# Nanobody mutations against an XRE family transcriptional regulator from Bacilli

Target sequence: MNKVNLEYIKSERKSRKLSLQEMADLLGFKNASNYYKYESGEYEFSANHIYTISKAFKKSLKNFFVS

Starting nanobody, numbered sequentially along the chain: QVQLVESGGGLVQAGGSLRLSCAVSGRTFFIWSMGWFRQAPGKEREFVATINLVDDSTLYADSVKGRFTISRDTAKNMVFLQMNSLKIEDTALYYCAVLRGLPYSIEGIFRKINYWGQGTQVTVSS

A model of the two together, with the target as the first chain:
Amino acid sequence: MNKVNLEYIKSERKSRKLSLQEMADLLGFKNASNYYKYESGEYEFSANHIYTISKAFKKSLKNFFVS
Amino acid sequence: QVQLVESGGGLVQAGGSLRLSCAVSGRTFFIWSMGWFRQAPGKEREFVATINLVDDSTLYADSVKGRFTISRDTAKNMVFLQMNSLKIEDTALYYCAVLRGLPYSIEGIFRKINYWGQGTQVTVSS
């Protein structure tokens, strides 16, 4: 039903001038390449990932989903 | 390109209080967590406290629990360490640090250090 809004995540990361590696650090990924697999849609973000991003970006959780 | 400036150190009698401050400047949008560390003369640097800047959760070394409180001011990019009931063994050079990622445990905390401050001296006298 609800899909993660990957374009929103990418857009908000870029507007904050955050690197892929800095996002990896936030979410506990090994490196930028591993994180990018999630932002590109190859892997699915977990609920905990999305919650952490929403808190770090100070945006409500609903912004991170497409309905 | 992060600069960390500690302040608030000094000489205080045992049982007294001090408040340390750490001002953070430069590129700060990637800073998710910060901590305080200390080094007594002739000893290795040790962990004191961390704060998760995403959810405000905190961790403390057992030796300071109940006496020290880490906090932050989001508007001013500042982190604080309130030190109460000070003991002679709290005498040390206190460092502010920026950590990589989010600190959910004390294990491996030194491997997470991204940037160190210069330190501020705290001296507790009898």

All structures and outcomes here come from comparing computed models, and none is measured.

## F29S

Binder Phe29, in CDR1, only grazes target Arg16 and Leu18. If we introduce F29S, the prediction is tighter binding, and the mutation is carried forward. Serine grazes the same residues, so the contacts do not explain the gain. Shedding a poorly buried aromatic ring may help.

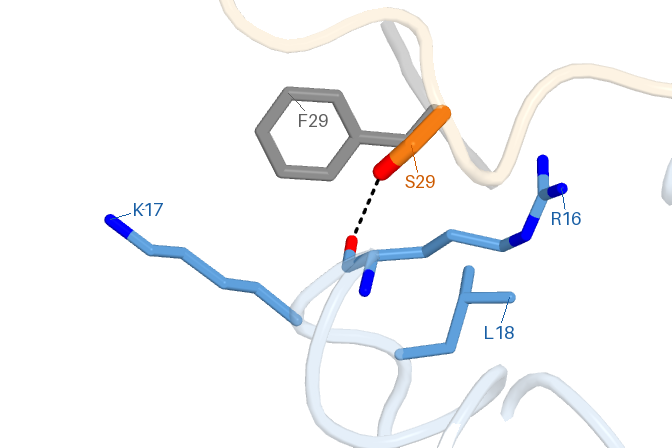
F29S near target Arg16, Lys17 and Leu18, with the old side chain gray, the new one orange and target residues blue. Here and below, any dashes link polar atoms that lie close in one sampled model; only those that persist from model to model count as bonds in the text.

## R27Y

Binder Arg27, in CDR1, hydrogen-bonds to the backbone of target Lys17 and forms a salt bridge with target Glu22. Against the best design so far, R27Y is at a large disadvantage in predicted binding. Tyrosine finds no steady contact and the pose shifts, bringing binder Phe30 against target Leu18 and binder Trp32 against target Asp25. That packing apparently cannot replace the charged anchor.

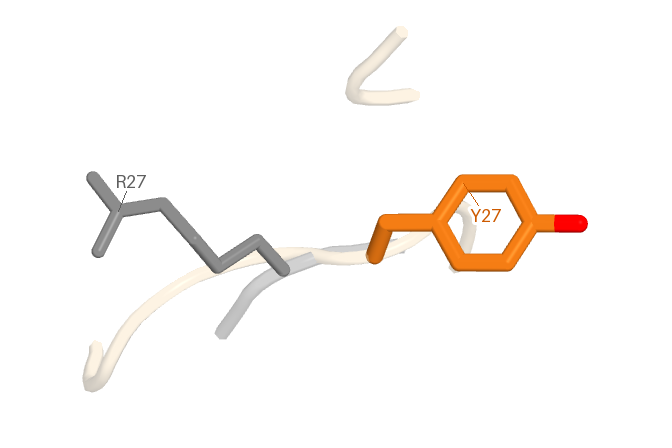
R27Y, with the old binder laid onto the new pose.

## N114K

Binder Asn114, in CDR3, has no stable contact with the target. N114K is expected to leave binding about as it is, and is set aside. Lysine brushes target Glu22, probably too lightly for their opposite charges to matter.

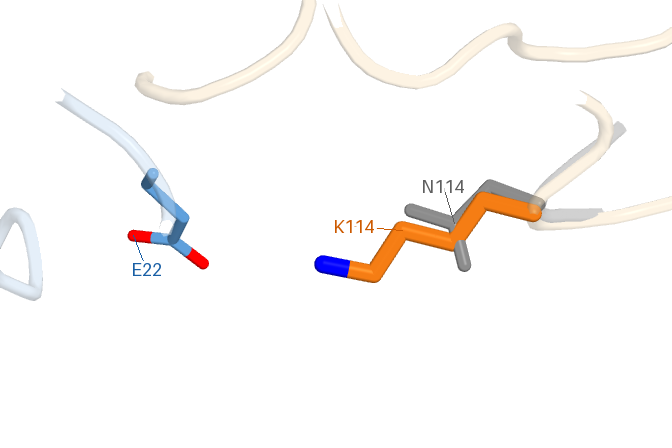
N114K near target Glu22.

## W32H+G101K

Binder Trp32, in CDR1, rests against target Leu18, Glu22, Leu26 and Ala56, while Gly101, in CDR3, skims target Asp25 and Leu26. The modelled complex bearing W32H+G101K is far looser than with the best design so far. The mutant cannot be placed reliably, so its contacts are unknown. Losing tryptophan's broad nonpolar face is a plausible cause, but either mutation could contribute.

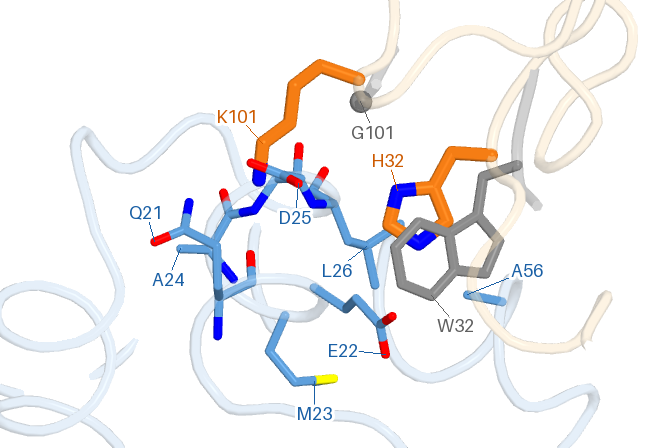
W32H+G101K laid onto the earlier pose, near target Glu22, Asp25, Leu26 and Ala56.

## R27H

Binder Arg27 holds the target's Lys17 backbone and Glu22 side chain. If we introduce R27H, we can expect looser binding. Histidine only brushes target Arg16 and Lys17. Shorter and mostly uncharged, it probably cannot span arginine's partners.

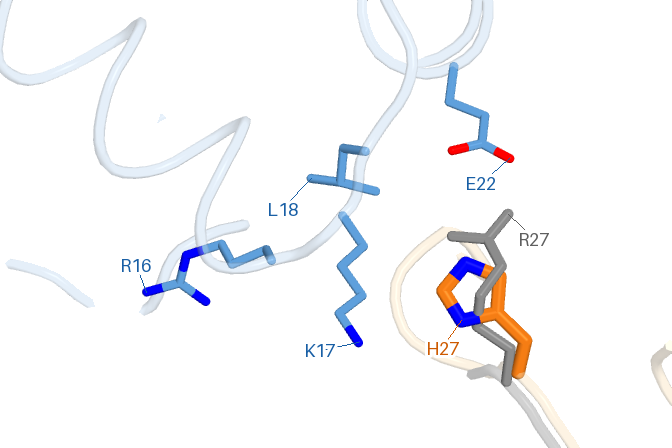
R27H near target Arg16, Lys17, Leu18 and Glu22.

## R100T

Binder Arg100, in CDR3, makes glancing contact with target Asp25. R100T ties with the best design so far in predicted binding, and is not kept. Both threonine and binder Trp32 now lie against target Asp25, suggesting that extra packing on this acidic residue is worth little.

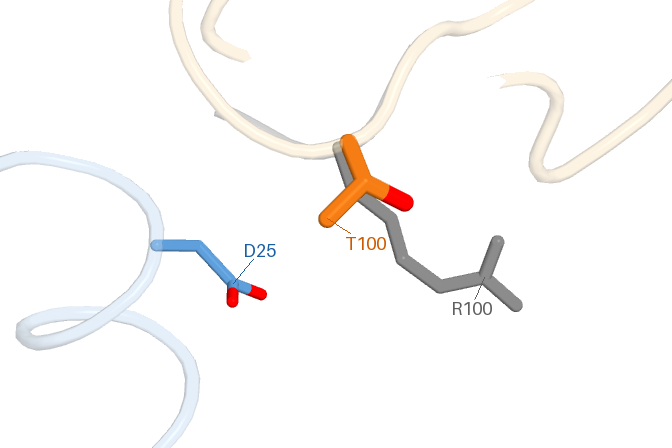
R100T near target Asp25.

## F30G+N114K

Binder Phe30, in CDR1, leans on target Glu22, while binder Asn114 has no steady partner. F30G+N114K is expected to improve binding, and both mutations are carried forward. Gly30 grazes target Leu18 and Glu22, Lys114 brushes that glutamate, and binder Trp32 gains packing against target Asp25. Since N114K alone is neutral, F30G probably drives the gain, perhaps by letting CDR1 settle without a bulky ring.

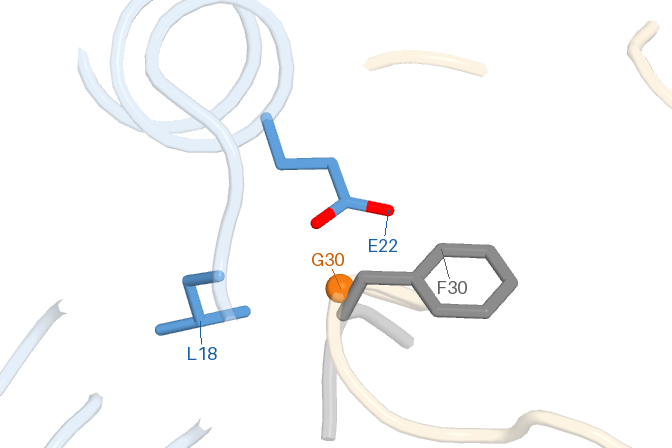
F30G near target Leu18 and Glu22.

## S29G

Binder Ser29 now lightly touches target Arg16, Lys17, Leu18 and Glu22. The complex bearing S29G is predicted to be about as tight as with the best design so far, so serine stays. Glycine retains only a faint contact with target Leu18, which suggests the hydroxyl contributes little.

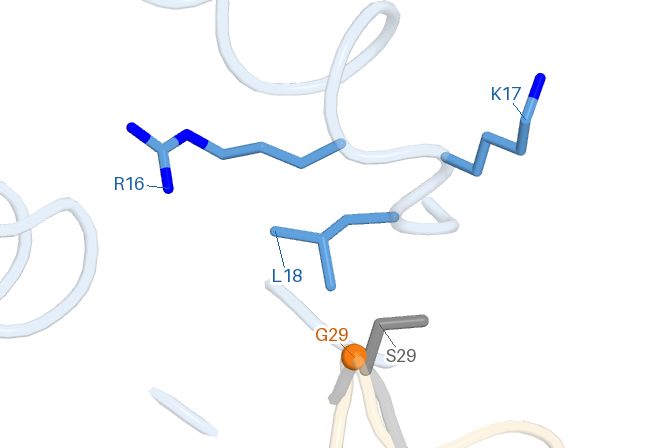
S29G near target Arg16, Lys17 and Leu18.

## R27V

Binder Arg27 still links the target's Lys17 backbone and Glu22. With R27V introduced, the computed result is looser binding. Valine makes no lasting contact, presumably because it lacks the reach, charge and hydrogen-bond donors this site rewards.

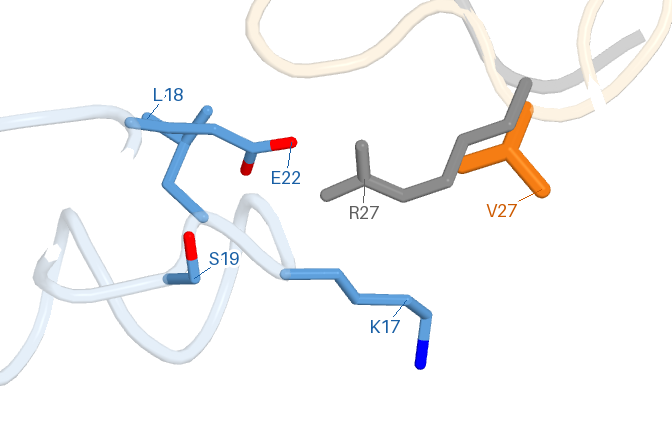
R27V near target Lys17, Leu18, Ser19 and Glu22.

## S29G+G101I

Binder Ser29 skims target Arg16 through Leu18 and Glu22, and binder Gly101 skims target Asp25. Between S29G+G101I and the best design so far, predicted binding favors the latter. Gly29 grazes only target Leu18, while Ile101 presses against target Asp25. S29G alone is neutral, which points to isoleucine. It may crowd the carboxylate or restrict a loop that needs glycine's flexibility.

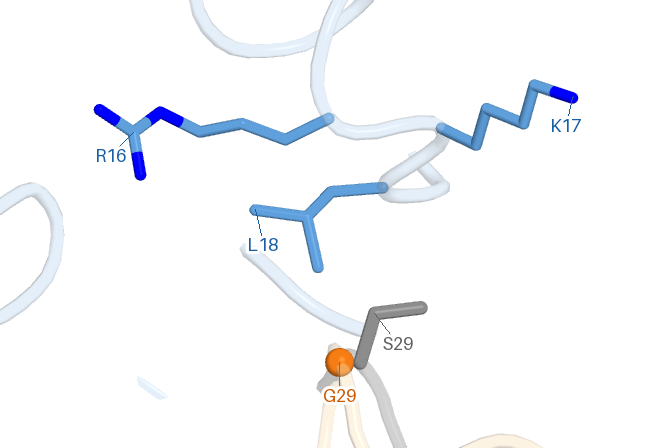
S29G near target Arg16, Lys17 and Leu18.

## Y104K+K114D

In the binder's CDR3, Tyr104 has no steady target contact and Lys114 just reaches target Glu22. Y104K+K114D is expected to leave binding essentially unchanged, and is not adopted. Neither new residue engages the target, and binder Arg100 loses its packing against target Asp25. Both mutated positions seem peripheral in this design, though opposing effects could cancel.

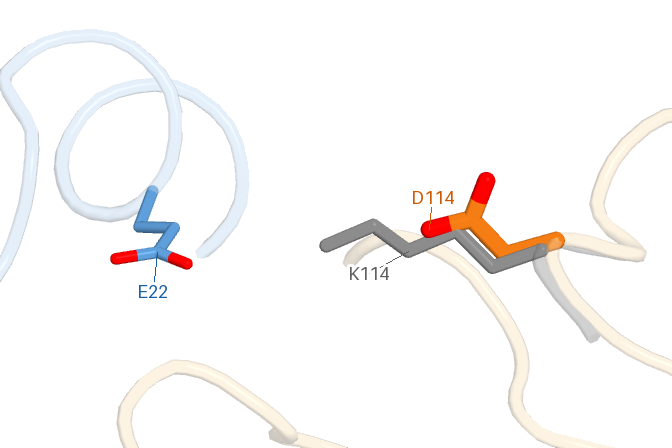
K114D near target Glu22.

## D55F

Binder Asp55, in CDR2, has no consistent partner on the target. The complex bearing D55F is predicted to be tighter than with the best design so far, and the mutation is carried forward. Phenylalanine nestles against Tyr51, Thr52 and Lys55 on a target helix. Its ring probably buries nonpolar surface that aspartate leaves unused, including the tyrosine ring and lysine's hydrocarbon stem.

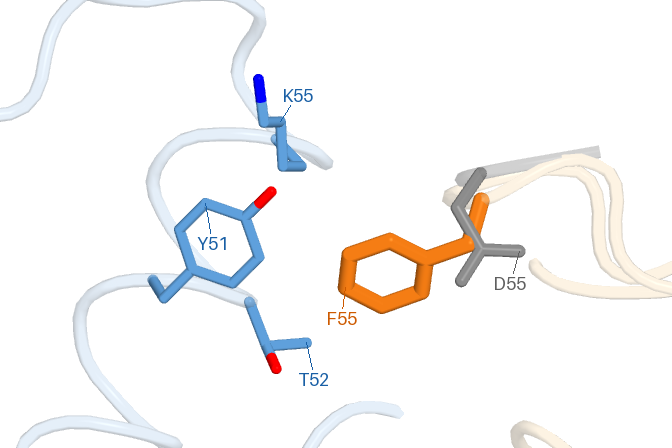
D55F near target Tyr51, Thr52 and Lys55.

## G101K

Binder Gly101 sits at the edge of target Asp25. If we introduce G101K, modelled binding loosens. Lysine lies against that aspartate and hydrogen-bonds to the backbone of target Phe29. These added contacts do not explain the loss, but as with isoleucine, a side chain here may strain or crowd CDR3.

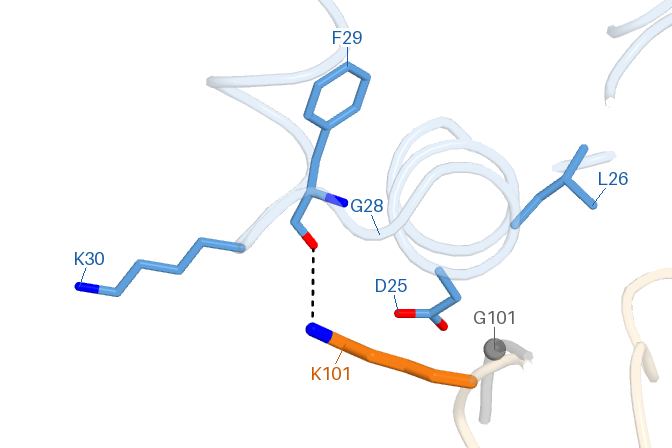
G101K near target Asp25, Leu26 and Phe29.

## G30N

Binder Gly30 lightly touches target Leu18 and Glu22. Comparing G30N with the best design so far, the predicted advantage stays with glycine. Asparagine packs against target Glu22 and hydrogen-bonds to it, but binder Trp32 loses both its hydrogen bond to that residue's backbone and its packing against target Asp25. The new contact seems to displace more valuable ones.

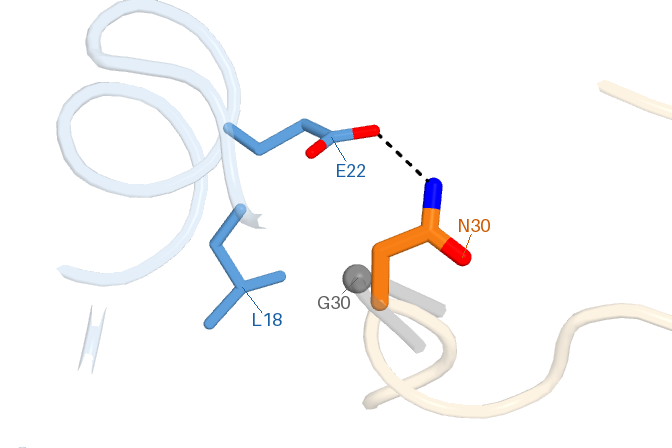
G30N near target Leu18 and Glu22.

## S29L

Binder Ser29 grazes target Arg16, Lys17, Leu18 and Glu22. S29L is expected to leave binding much the same, and serine is retained. Leucine makes the same light contacts. With glycine, serine and leucine interchangeable, the earlier gain probably reflects removing phenylalanine rather than a need for a small or polar residue.

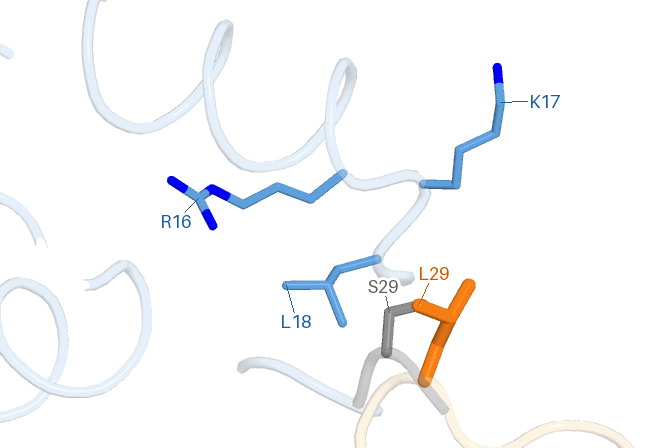
S29L near target Arg16, Lys17 and Leu18.

## L102V

Binder Leu102, in CDR3, sits against target Leu26. The computed complex bearing L102V is looser than with the best design so far. Valine loses that contact and only brushes target Asp25. Although still hydrophobic, it is probably too short to reach the target leucine.

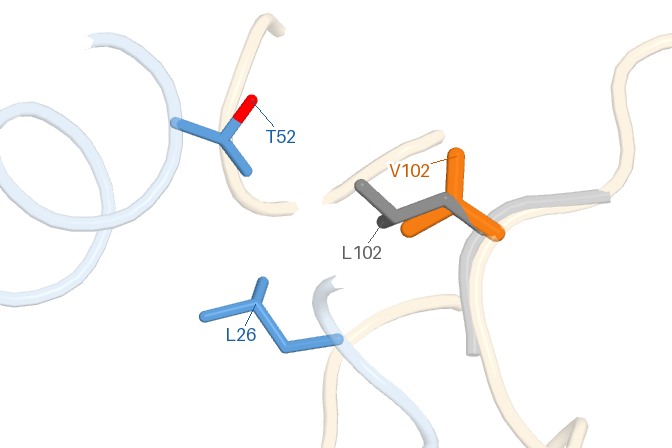
L102V near target Leu26 and Thr52.

## V54Y

Binder Val54, in CDR2, fits against target Lys55 and Ala56. If we introduce V54Y, the prediction is much looser binding. Tyrosine keeps target Ala56 but trades target Lys55 for Lys58. The ring is likely too large for valine's place against the helix.

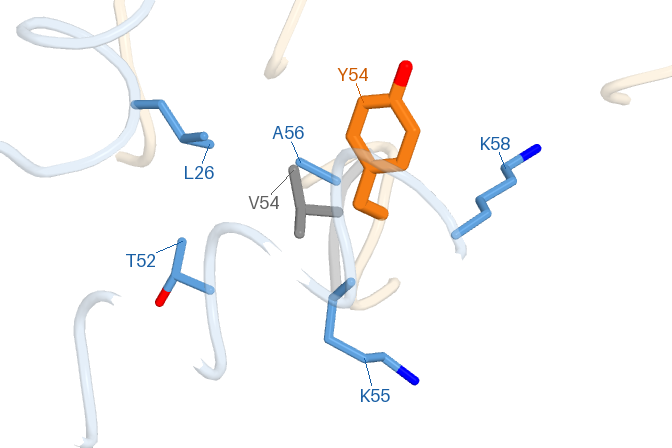
V54Y near target Lys55, Ala56 and Lys58.

## V54Y+F55Y

Binder Val54 meets target Lys55 and Ala56, while binder Phe55 covers target Tyr51, Thr52 and Lys55. V54Y+F55Y falls far behind the best design so far in predicted binding. Tyr54 keeps valine's partners, but Tyr55 retains only target Tyr51. V54Y alone is already very costly, so the effect of F55Y remains unclear.

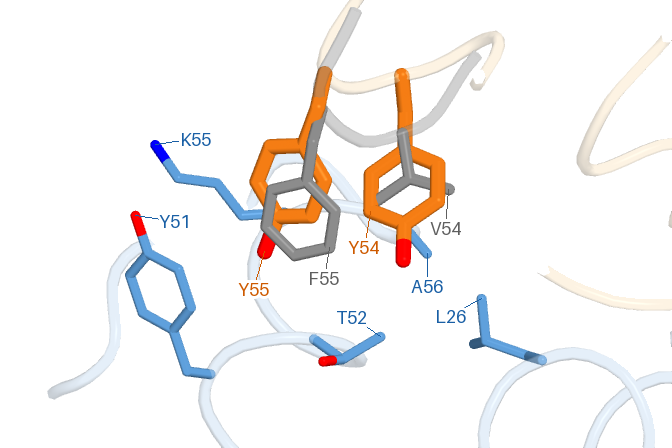
V54Y+F55Y near target Tyr51, Thr52, Lys55 and Ala56.

## F55E+K114D

Binder Phe55 lies on target Tyr51, Thr52 and Lys55, and binder Lys114 now forms a salt bridge with target Glu22. F55E+K114D is expected to weaken binding. Glu55 only grazes target Tyr51 and Thr52, and Asp114 has no steady contact. Lost aromatic packing and the lost salt bridge may both contribute. The earlier neutral mutant containing K114D had no such bridge to lose.

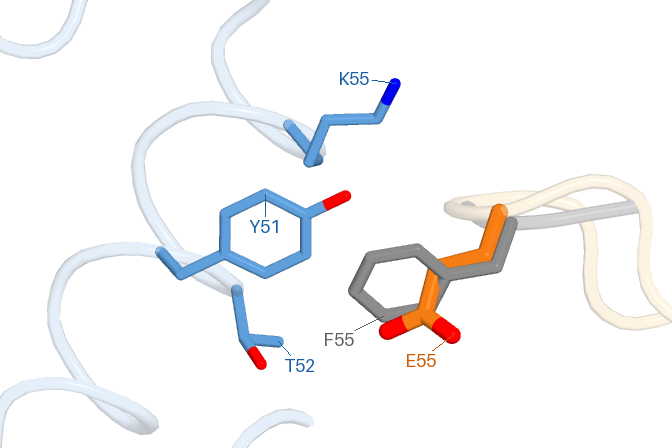
F55E near target Tyr51, Thr52 and Lys55.

## F29S+F30G+D55F+N114K

The best design overall carries these four mutations. It is predicted to bind far better than the starting nanobody, through a confidently modelled interface.

Final sequence: QVQLVESGGGLVQAGGSLRLSCAVSGRTSGIWSMGWFRQAPGKEREFVATINLVFDSTLYADSVKGRFTISRDTAKNMVFLQMNSLKIEDTALYYCAVLRGLPYSIEGIFRKIKYWGQGTQVTVSS

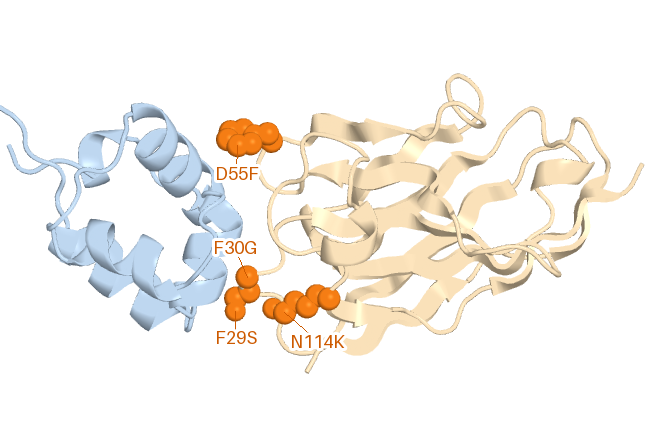
The final complex, with the target pale blue, the binder pale orange and the side chains changed by F29S+F30G+D55F+N114K as orange spheres.

## What this target wants from a binder

The predictions favor a charged anchor beside a hydrophobic patch. Binder Arg27 supplies the anchor, holding the target's Lys17 backbone and Glu22, and tyrosine, histidine and valine all do worse. Binder Trp32 spreads its large ring over target Leu18, Asp25, Leu26 and Ala56 and hydrogen-bonds to the target's Glu22 backbone, although no mutant isolates its contribution.

Around these, the models favor binder side chains of matched size: leucine at 102 to reach target Leu26, compact valine at 54 against target Lys55 and Ala56, and phenylalanine at 55 across target Tyr51, Thr52 and Lys55. Binder Arg100 contacts target Asp25 but appears replaceable, and the value of the salt bridge from binder Lys114 is unsettled.

On the binder, the predictions favor glycine at 30 and 101, and argue against phenylalanine at 29, tyrosine at 54 and a shorter side chain at 102. Added contacts near target Glu22 and Asp25 deserve caution, since even a new hydrogen bond there can come with weaker predicted binding.